# Substitutions in a minibinder against a helix-turn-helix protein

The target is a helix-turn-helix domain-containing protein from Sphingomonadales.

Target sequence: MPSPNRTEHLRGQDRRPTVEPITMRVPDACRYLGIGRSTLYVLIAKGEVEIIKLGSSTLVLTASLRRLVDGRREPRGGLVEGDD

Starting binder sequence: SPRTVEELENEIESLEIAIAFALVRMARYQGQVLGEPDDGEYALDQFIELYLGVDPESVSEEVRRPMRRAKRRLRRLYRRLRRARRELRRALQ

In silico complex, binder last:
Amino acid sequence: MPSPNRTEHLRGQDRRPTVEPITMRVPDACRYLGIGRSTLYVLIAKGEVEIIKLGSSTLVLTASLRRLVDGRREPRGGLVEGDD
Amino acid sequence: SPRTVEELENEIESLEIAIAFALVRMARYQGQVLGEPDDGEYALDQFIELYLGVDPESVSEEVRRPMRRAKRRLRRLYRRLRRARRELRRALQ
Repeated sequence: MPSPNRTEHLRGQDRRPTVEPITMRVPDACRYLGIGRSTLYVLIAKGEVEIIKLGSSTLVLTASLRRLVDGRREPRGGLVEGDD
Repeated sequence: SPRTVEELENEIESLEIAIAFALVRMARYQGQVLGEPDDGEYALDQFIELYLGVDPESVSEEVRRPMRRAKRRLRRLYRRLRRARRELRRALQ
């Protein structure tokens, strides 16, 4: 089938469910965290962000990015600390 | 045979990460690693002062020896990085 009608149908639902990849390349990891490469490299070197090698490629473990962020979130109860 | 652009990009990335490991191992460089890393071309005394923040004359051989090794490793990594970057530029022409 020529694709114009199919494309128009898909526009009515722009976002497909996303499957979060278990690894990502370095530029994607920078984008995921909103940081520069130098900062990501420091986090990797400190062991706060985990990588694997697959052939010659460096892949960042998505779970390590999530753990980094989760470990730095302020708990909801933190706003009641010391001011009540 | 000549390496592809992808292979060169992977090598450059791996070398940049290796440089970050070398800098973090020196422990002093945490704040400055957020900026551009140095190329490791300093004389040993300048390297000690920059990365440990101490008077180089005040450090013992027990400190100087590992710093000398770290400086040599960092210099080798930067040389390899420069070569890989040159090769990538040629491959993109």

All structures and binding effects described here are predicted by computation, and none has been measured in a laboratory.

## 1. Asn10Tyr/Ile17Ala

Asn10Tyr/Ile17Ala is predicted to impair binding severely. In the first helix of the starting design, Asn10 hydrogen-bonds to target Ser56, and Ile17 rests against target Tyr41 and Thr58. The variant cannot be placed reliably on the target. Alanine removes nonpolar surface and tyrosine may crowd a polar site, so either could be responsible. The starting design remains the parent, the best design so far and the basis for the next step.

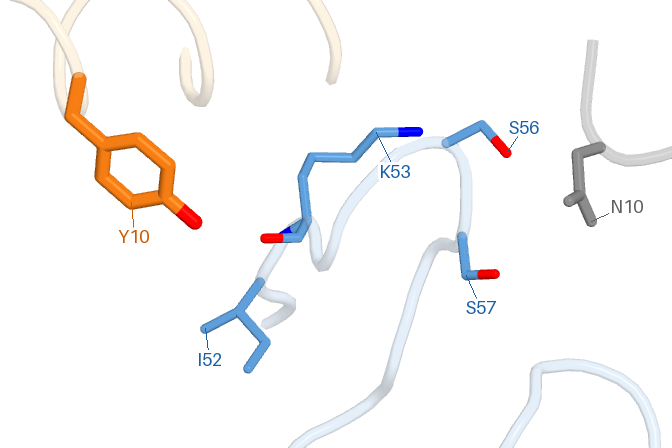
Asn10Tyr overlaid on the parent's pose, with the old side chain gray, the new one orange, and target Ile52, Lys53, Ser56 and Ser57 blue. The close-ups each come from a single predicted structure, whose polar contacts are dashed; some don't hold up in repeat predictions, and the text doesn't count them.

## 2. Val24Phe/Leu34Ile

For Val24Phe/Leu34Ile, the model expects binding to hold. Phenylalanine meets the same target residues as valine, Ala45 and Lys46, so its ring finds no new partner. Binder position 34, in a loop, makes no lasting contact with either side chain. The parent is kept.

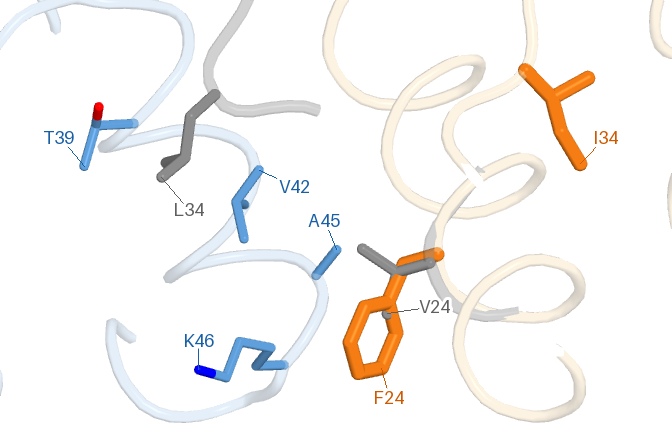
Val24Phe/Leu34Ile with target Thr39, Val42, Ala45 and Lys46.

## 3. Glu6Ser/Glu13Asp

Predicted affinity after Glu6Ser/Glu13Asp is greatly reduced. In the parent, Glu6 grazes target Arg25 and Glu13 lies against target Val26. The variant has no dependable pose. The shorter aspartate may fall short of the valine, while serine gives up a negative charge near the arginine. Neither substitution is retained.

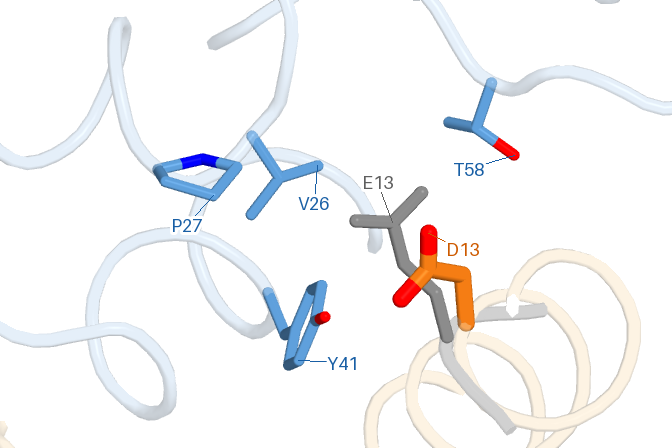
Glu13Asp with target Val26, Pro27, Tyr41 and Thr58.

## 4. Asn10Trp/Glu16Gln

Given Asn10Trp/Glu16Gln, modelled binding drops sharply. The parent's Glu16 forms a salt bridge with target Arg37, and both touches and hydrogen-bonds to target Tyr41. Glutamine removes that charge, while tryptophan brings a large ring to the site beside target Ser56. No clear bound arrangement emerges to distinguish these effects, and the parent stands.

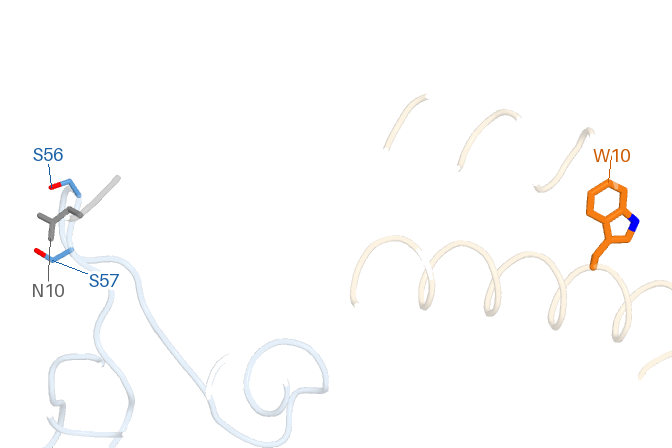
Asn10Trp overlaid on the parent's pose, with target Ser56 and Ser57.

## 5. Glu6Asp/Glu13Arg

Variant Glu6Asp/Glu13Arg has much lower predicted affinity than the parent. Its position on the target is uncertain. Arginine reverses the charge of the side chain lying on target Val26, so repulsion from neighbouring target Arg25 is plausible. This step alone cannot separate that from the shortening at binder position 6. The variant is discarded.

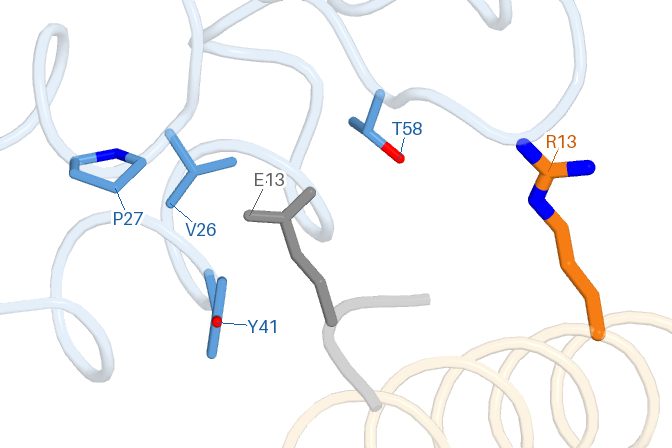
Glu13Arg overlaid on the parent's pose, with target Val26, Pro27, Tyr41 and Thr58.

## 6. Ser14Arg/Val33Tyr

Ser14Arg/Val33Tyr appears to have little effect on predicted binding. Binder Ser14 hydrogen-bonds to target Lys53, whereas arginine reaches the backbone of target Ser56, so one polar contact may simply replace another. Binder loop position 33 has no stable partner before or after. The parent is unchanged.

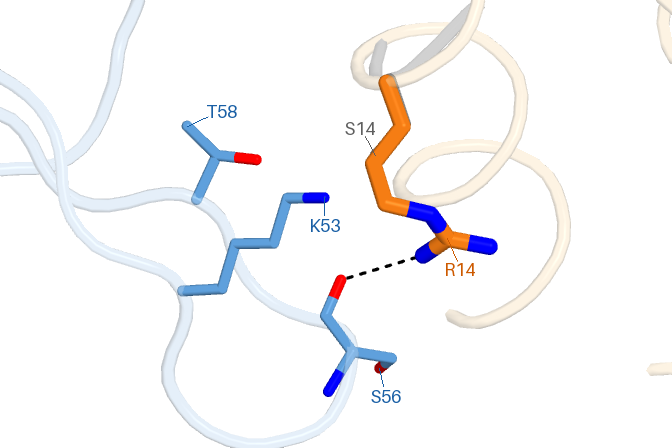
Ser14Arg with target Lys53, Ser56 and Thr58.

## 7. Glu13Ser/Val24Leu

For Glu13Ser/Val24Leu, the model expects binding to fall steeply. No reliable pose is found. Serine lacks the length with which glutamate covers target Val26, and leucine changes the shape presented to target Ala45 and Lys46. The tolerance of phenylalanine in step 2 argues against bulk alone as the problem at binder position 24, but does not clear leucine. The parent is kept.

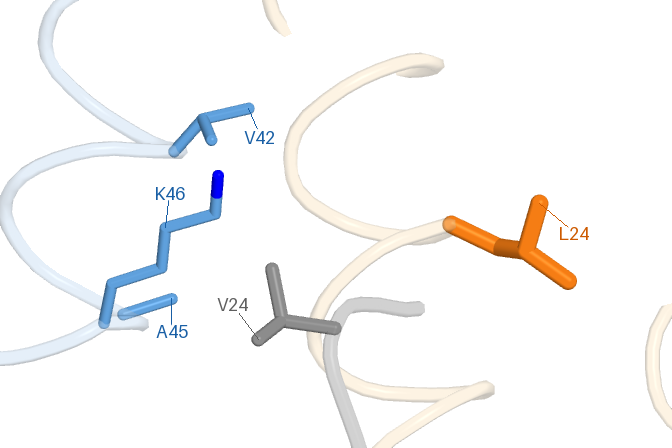
Val24Leu overlaid on the parent's pose, with target Val42, Ala45 and Lys46.

## 8. Glu6Asp/Glu13Trp

Predicted affinity after Glu6Asp/Glu13Trp is greatly improved. Binder Asp6 forms a salt bridge with target Arg25, which glutamate only brushed, and Trp13 extends the contact with target Val26 across Arg25 and Pro27. The binder shifts: its Ile17 reaches target Ile44, and its Leu34 meets target Val42 while making a backbone hydrogen bond to target Lys46. Binder Asn10 leaves target Ser56.

Step 5 also contains Asp6, so tryptophan is clearly favored over arginine in this background, perhaps because it offers a broad surface without positive charge. The gain over the parent belongs to the pair, and this variant becomes the new parent.

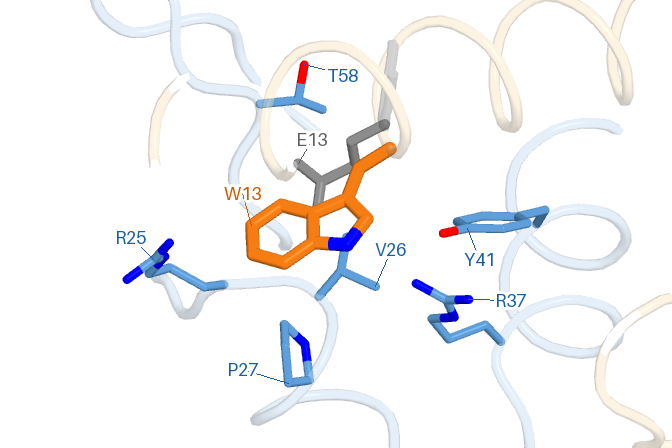
Glu13Trp with target Arg25, Val26, Pro27, Arg37, Tyr41 and Thr58.

## 9. Glu16Gln/Glu36Leu

Given Glu16Gln/Glu36Leu, computed binding drops heavily. In the parent, Glu16 lies against target Tyr41 and hydrogen-bonds to it, while the binder's loop residue Glu36 skims target Thr39 and Arg72. The variant loses both negative charges and has no well-defined pose. Its overlap with step 4 casts suspicion on Glu16Gln without isolating it. The parent stays.

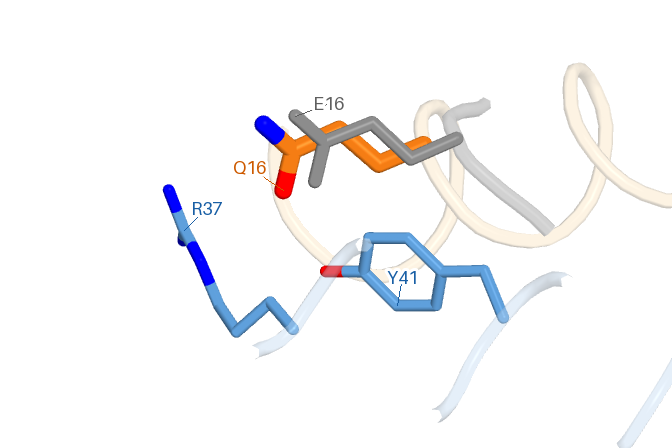
Glu16Gln overlaid on the parent's pose, with target Arg37 and Tyr41.

## 10. Trp13Glu/Gly35Pro

Variant Trp13Glu/Gly35Pro has higher predicted affinity than the parent. The restored Glu13 contacts only target Val26, and binder Ile17 loses target Ile44. Binder Pro35 merely grazes target Val42 and Lys46, but its neighbour Glu36 now lies against target Leu43 and forms a salt bridge with target Lys46, despite approaching the like charge of target Glu48.

Proline restricts a backbone that glycine leaves flexible, and may hold the loop in a useful shape, although it is not tested alone. This variant becomes the parent, carrying Asp6, Glu13 and Pro35.

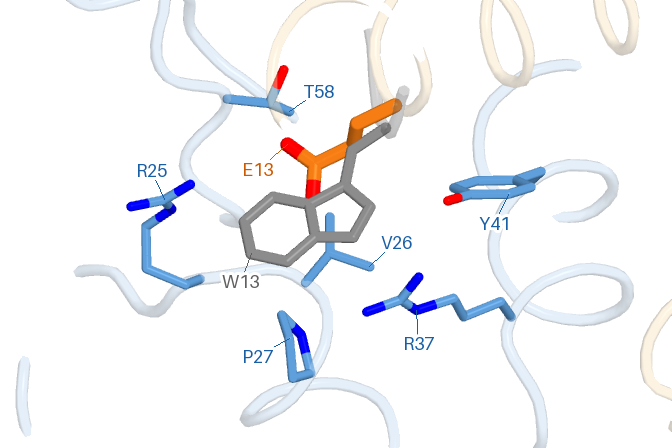
Trp13Glu with target Arg25, Val26, Pro27, Arg37, Tyr41 and Thr58.

## 11. Ala20Leu/Val24Leu

Ala20Leu/Val24Leu is predicted to weaken binding greatly. Where binder Ala20 touches only target Tyr41, leucine also reaches target Ile44 and Ala45, and binder Asp6 and Asn10 gain contacts too. However, binder Ser14, Ile17, Phe21 and Leu24 lose target Lys53, Tyr41, Ala45 and Lys46, respectively. The larger side chains may keep the helix from seating closely. Neither is retained.

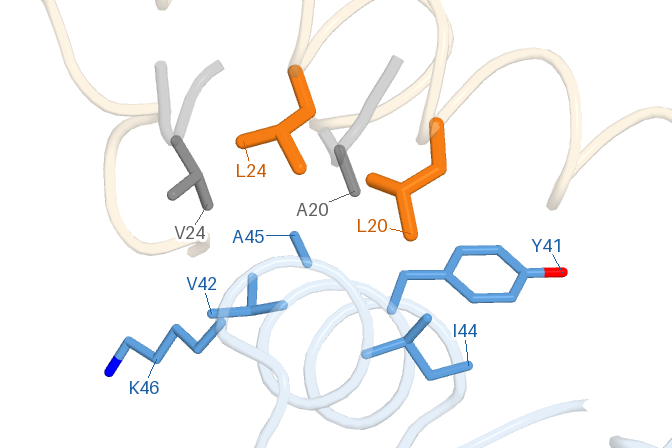
Ala20Leu/Val24Leu with target Tyr41, Val42, Ile44, Ala45 and Lys46.

## 12. Asp39Arg/Ala43Thr

For Asp39Arg/Ala43Thr, the model expects a large fall in binding. In the parent's loop, Asp39 nestles against target Ile35 and Gly36, hydrogen-bonding to the glycine's backbone and to target Thr39. A small carboxylate suits such a site at the start of a helix, where backbone amides are exposed. Arginine keeps none of these contacts, and binder Thr43 loses alanine's faint contact with target Ser38. The pose shifts, and binder Leu34 also detaches. The parent is kept.

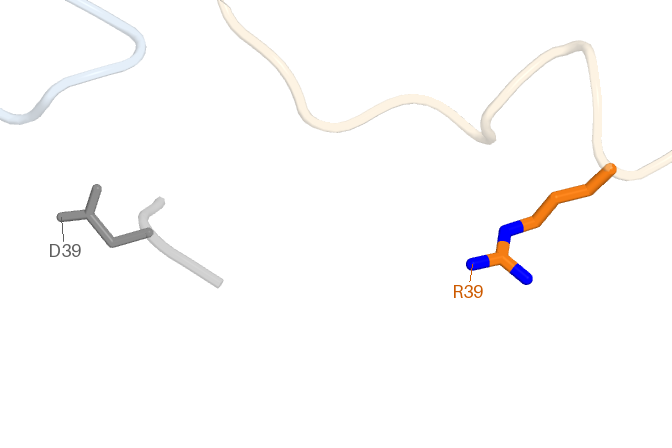
Asp39Arg with the parent overlaid on the variant's pose and no target residue within drawing range.

## 13. Glu13Thr/Asp39Trp

Predicted affinity after Glu13Thr/Asp39Trp is much reduced. Binder Thr13 only brushes target Val26. Tryptophan finds target Ser38 and Val42 but gives up aspartate's hydrogen bonds, and the backbone of binder Leu34 loses its bond to target Lys46. The new packing seems a poor exchange, though either substitution could drive the decline. The parent stands.

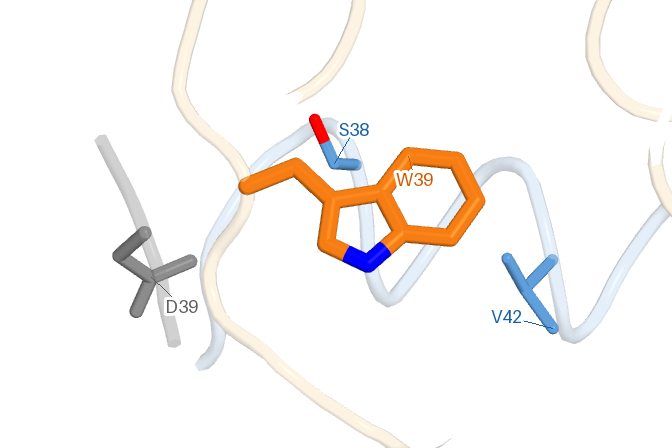
Asp39Trp with target Ser38 and Val42, the parent overlaid on the variant's pose.

## 14. Ser14Asp/Gln32Arg

Given Ser14Asp/Gln32Arg, modelled binding stays about level. Aspartate turns serine's hydrogen bond with target Lys53 into a salt bridge, while binder Ile17 loses target Thr58. Binder position 32 has no steady partner either way. The cost of removing water from the charges may offset their attraction. The variant is not adopted.

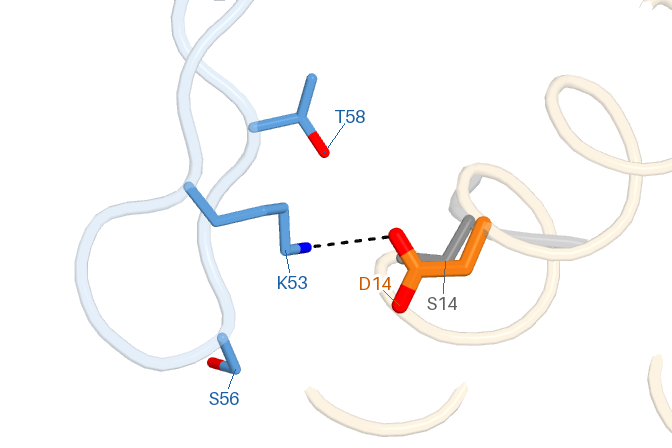
Ser14Asp with target Lys53, Ser56 and Thr58.

## 15. Glu36Tyr/Leu44Tyr

Variant Glu36Tyr/Leu44Tyr is similar to the parent in predicted affinity. Binder Tyr36 gives up glutamate's salt bridges with target Lys46 and Arg72, but covers target Thr39, Val42 and Leu43 and hydrogen-bonds to target Glu48. In the binder's second helix, Tyr44 trades a backbone hydrogen bond to target Ser38 for packing against that serine and target Tyr41. Gains and losses seem to balance, and the parent is kept.

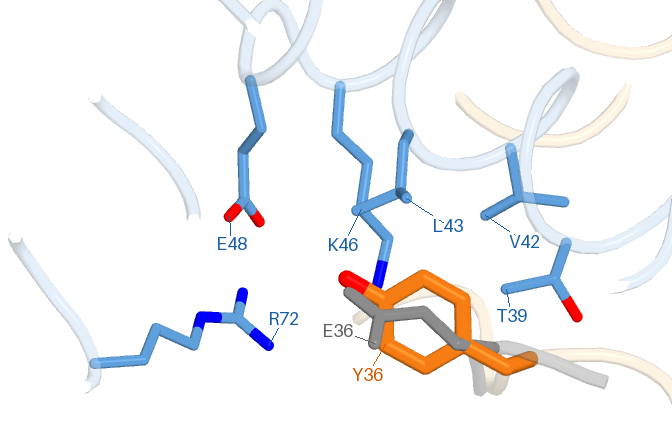
Glu36Tyr with target Thr39, Val42, Leu43, Lys46, Glu48 and Arg72.

## 16. Glu16Lys/Val24Lys

Glu16Lys/Val24Lys appears to impair predicted binding severely. Binder Lys16 still touches target Tyr41 but loses the hydrogen bond, and Lys24 only skims target Ala45, where valine sits against both that residue and target Lys46. Unlike glutamate, charged lysine cannot accept a hydrogen bond, and the new charges may be repelled by target Arg37 and Lys46. Both substitutions are dropped.

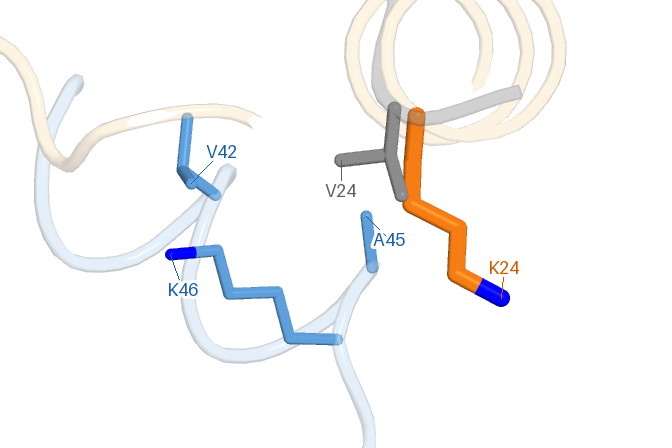
Val24Lys with target Val42, Ala45 and Lys46.

## 17. Ala20Leu/Glu36Ser

For Ala20Leu/Glu36Ser, binding is expected to fall sharply. Binder Leu20 adds a contact with target Ala45, but Ser36 loses glutamate's salt bridges and its packing against target Leu43. Binder Leu34 also parts from target Val42 and Lys46, and new polar contacts from binder Ser14 and Glu16 do not make up the difference. Crowding by leucine, as suspected in step 11, and a looser loop may both contribute. The parent stays.

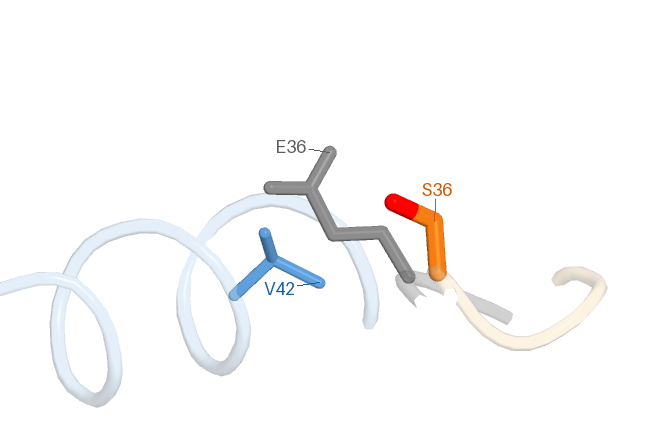
Glu36Ser with target Val42, the parent overlaid on the variant's pose.

## 18. Glu36Leu/Asp38Thr

Predicted affinity after Glu36Leu/Asp38Thr is essentially unchanged. Like tyrosine, binder Leu36 covers target Thr39, Val42 and Leu43, which may compensate for the lost salt bridges. Binder Thr38 loses aspartate's light contact with target Thr39. Binder Asp39 also loses its hydrogen bonds, and the contacts do not explain why this costs so little. The tolerance of leucine points again to Glu16Gln in step 9, although the parents differ. The variant is not carried forward.

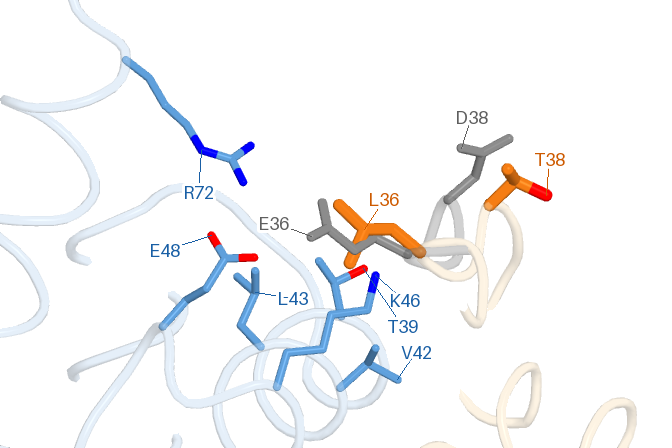
Glu36Leu/Asp38Thr with target Thr39, Val42, Leu43, Lys46, Glu48 and Arg72.

## 19. Ile17Gln/Asp39Asn

Given Ile17Gln/Asp39Asn, computed binding drops steeply. Binder Ile17 fits against target Tyr41, Ile51 and Thr58, whereas polar glutamine keeps only the tyrosine. Binder Asn39, although close to aspartate in size, makes no lasting contact, which suggests that charge matters there. Binder Ser14 and Glu16 also lose their hydrogen bonds to target Lys53 and Tyr41. The two substitutions cannot be weighed separately, and the parent is kept.

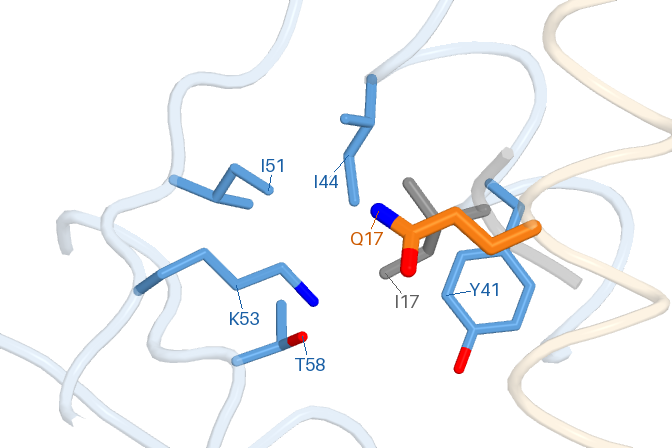
Ile17Gln with target Tyr41, Ile44, Ile51, Lys53 and Thr58.

## The final design and what the target favors

The best design overall comes from step 10. It differs from the start only by Glu6Asp/Gly35Pro, has a confidently modelled interface, and is predicted to bind far better.

Final binder sequence: SPRTVDELENEIESLEIAIAFALVRMARYQGQVLPEPDDGEYALDQFIELYLGVDPESVSEEVRRPMRRAKRRLRRLYRRLRRARRELRRALQ

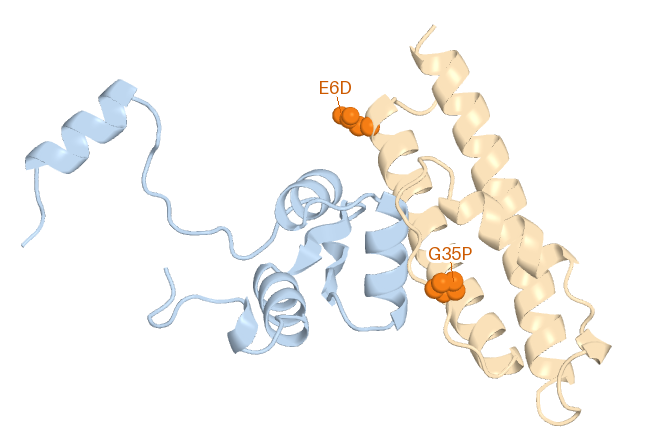
The whole final complex, with the target pale blue, the binder pale orange, and the side chains that differ from the start as orange spheres.

The predictions favor a binder that engages the target with both its first helix and the following loop. On the helix, they favor nonpolar Ile17 against target Tyr41, Ile51 and Thr58, with acidic Glu16 and small Ala20 beside the same tyrosine. Nonpolar Phe21 and Val24 extend the binder's surface over target Ile44, Ala45 and Lys46. Binder position 13 does well with glutamate or tryptophan covering target Val26, while Asn10 hydrogen-bonds to target Arg25 and Ser56. Binder position 14 accepts serine, arginine or aspartate.

In the binder's loop, the predictions favor Leu34 and Pro37 against target Val42, and Asp39 beside target Gly36 and Thr39. Binder position 36 seems to need enough side chain to reach target Leu43, as glutamate, leucine and tyrosine all do. Binder Asp6 and Pro35 each arrive with a gain, but neither makes a firm contact in the final complex, so any benefit may be indirect.

Because every step pairs two substitutions, the warnings are inferences. The predictions disfavor binders with a large ring at position 10, arginine or a short side chain at 13, loss of the acid at 16 or 39, a small or polar residue at 17, leucine at 20, leucine or lysine at 24, or serine at 36.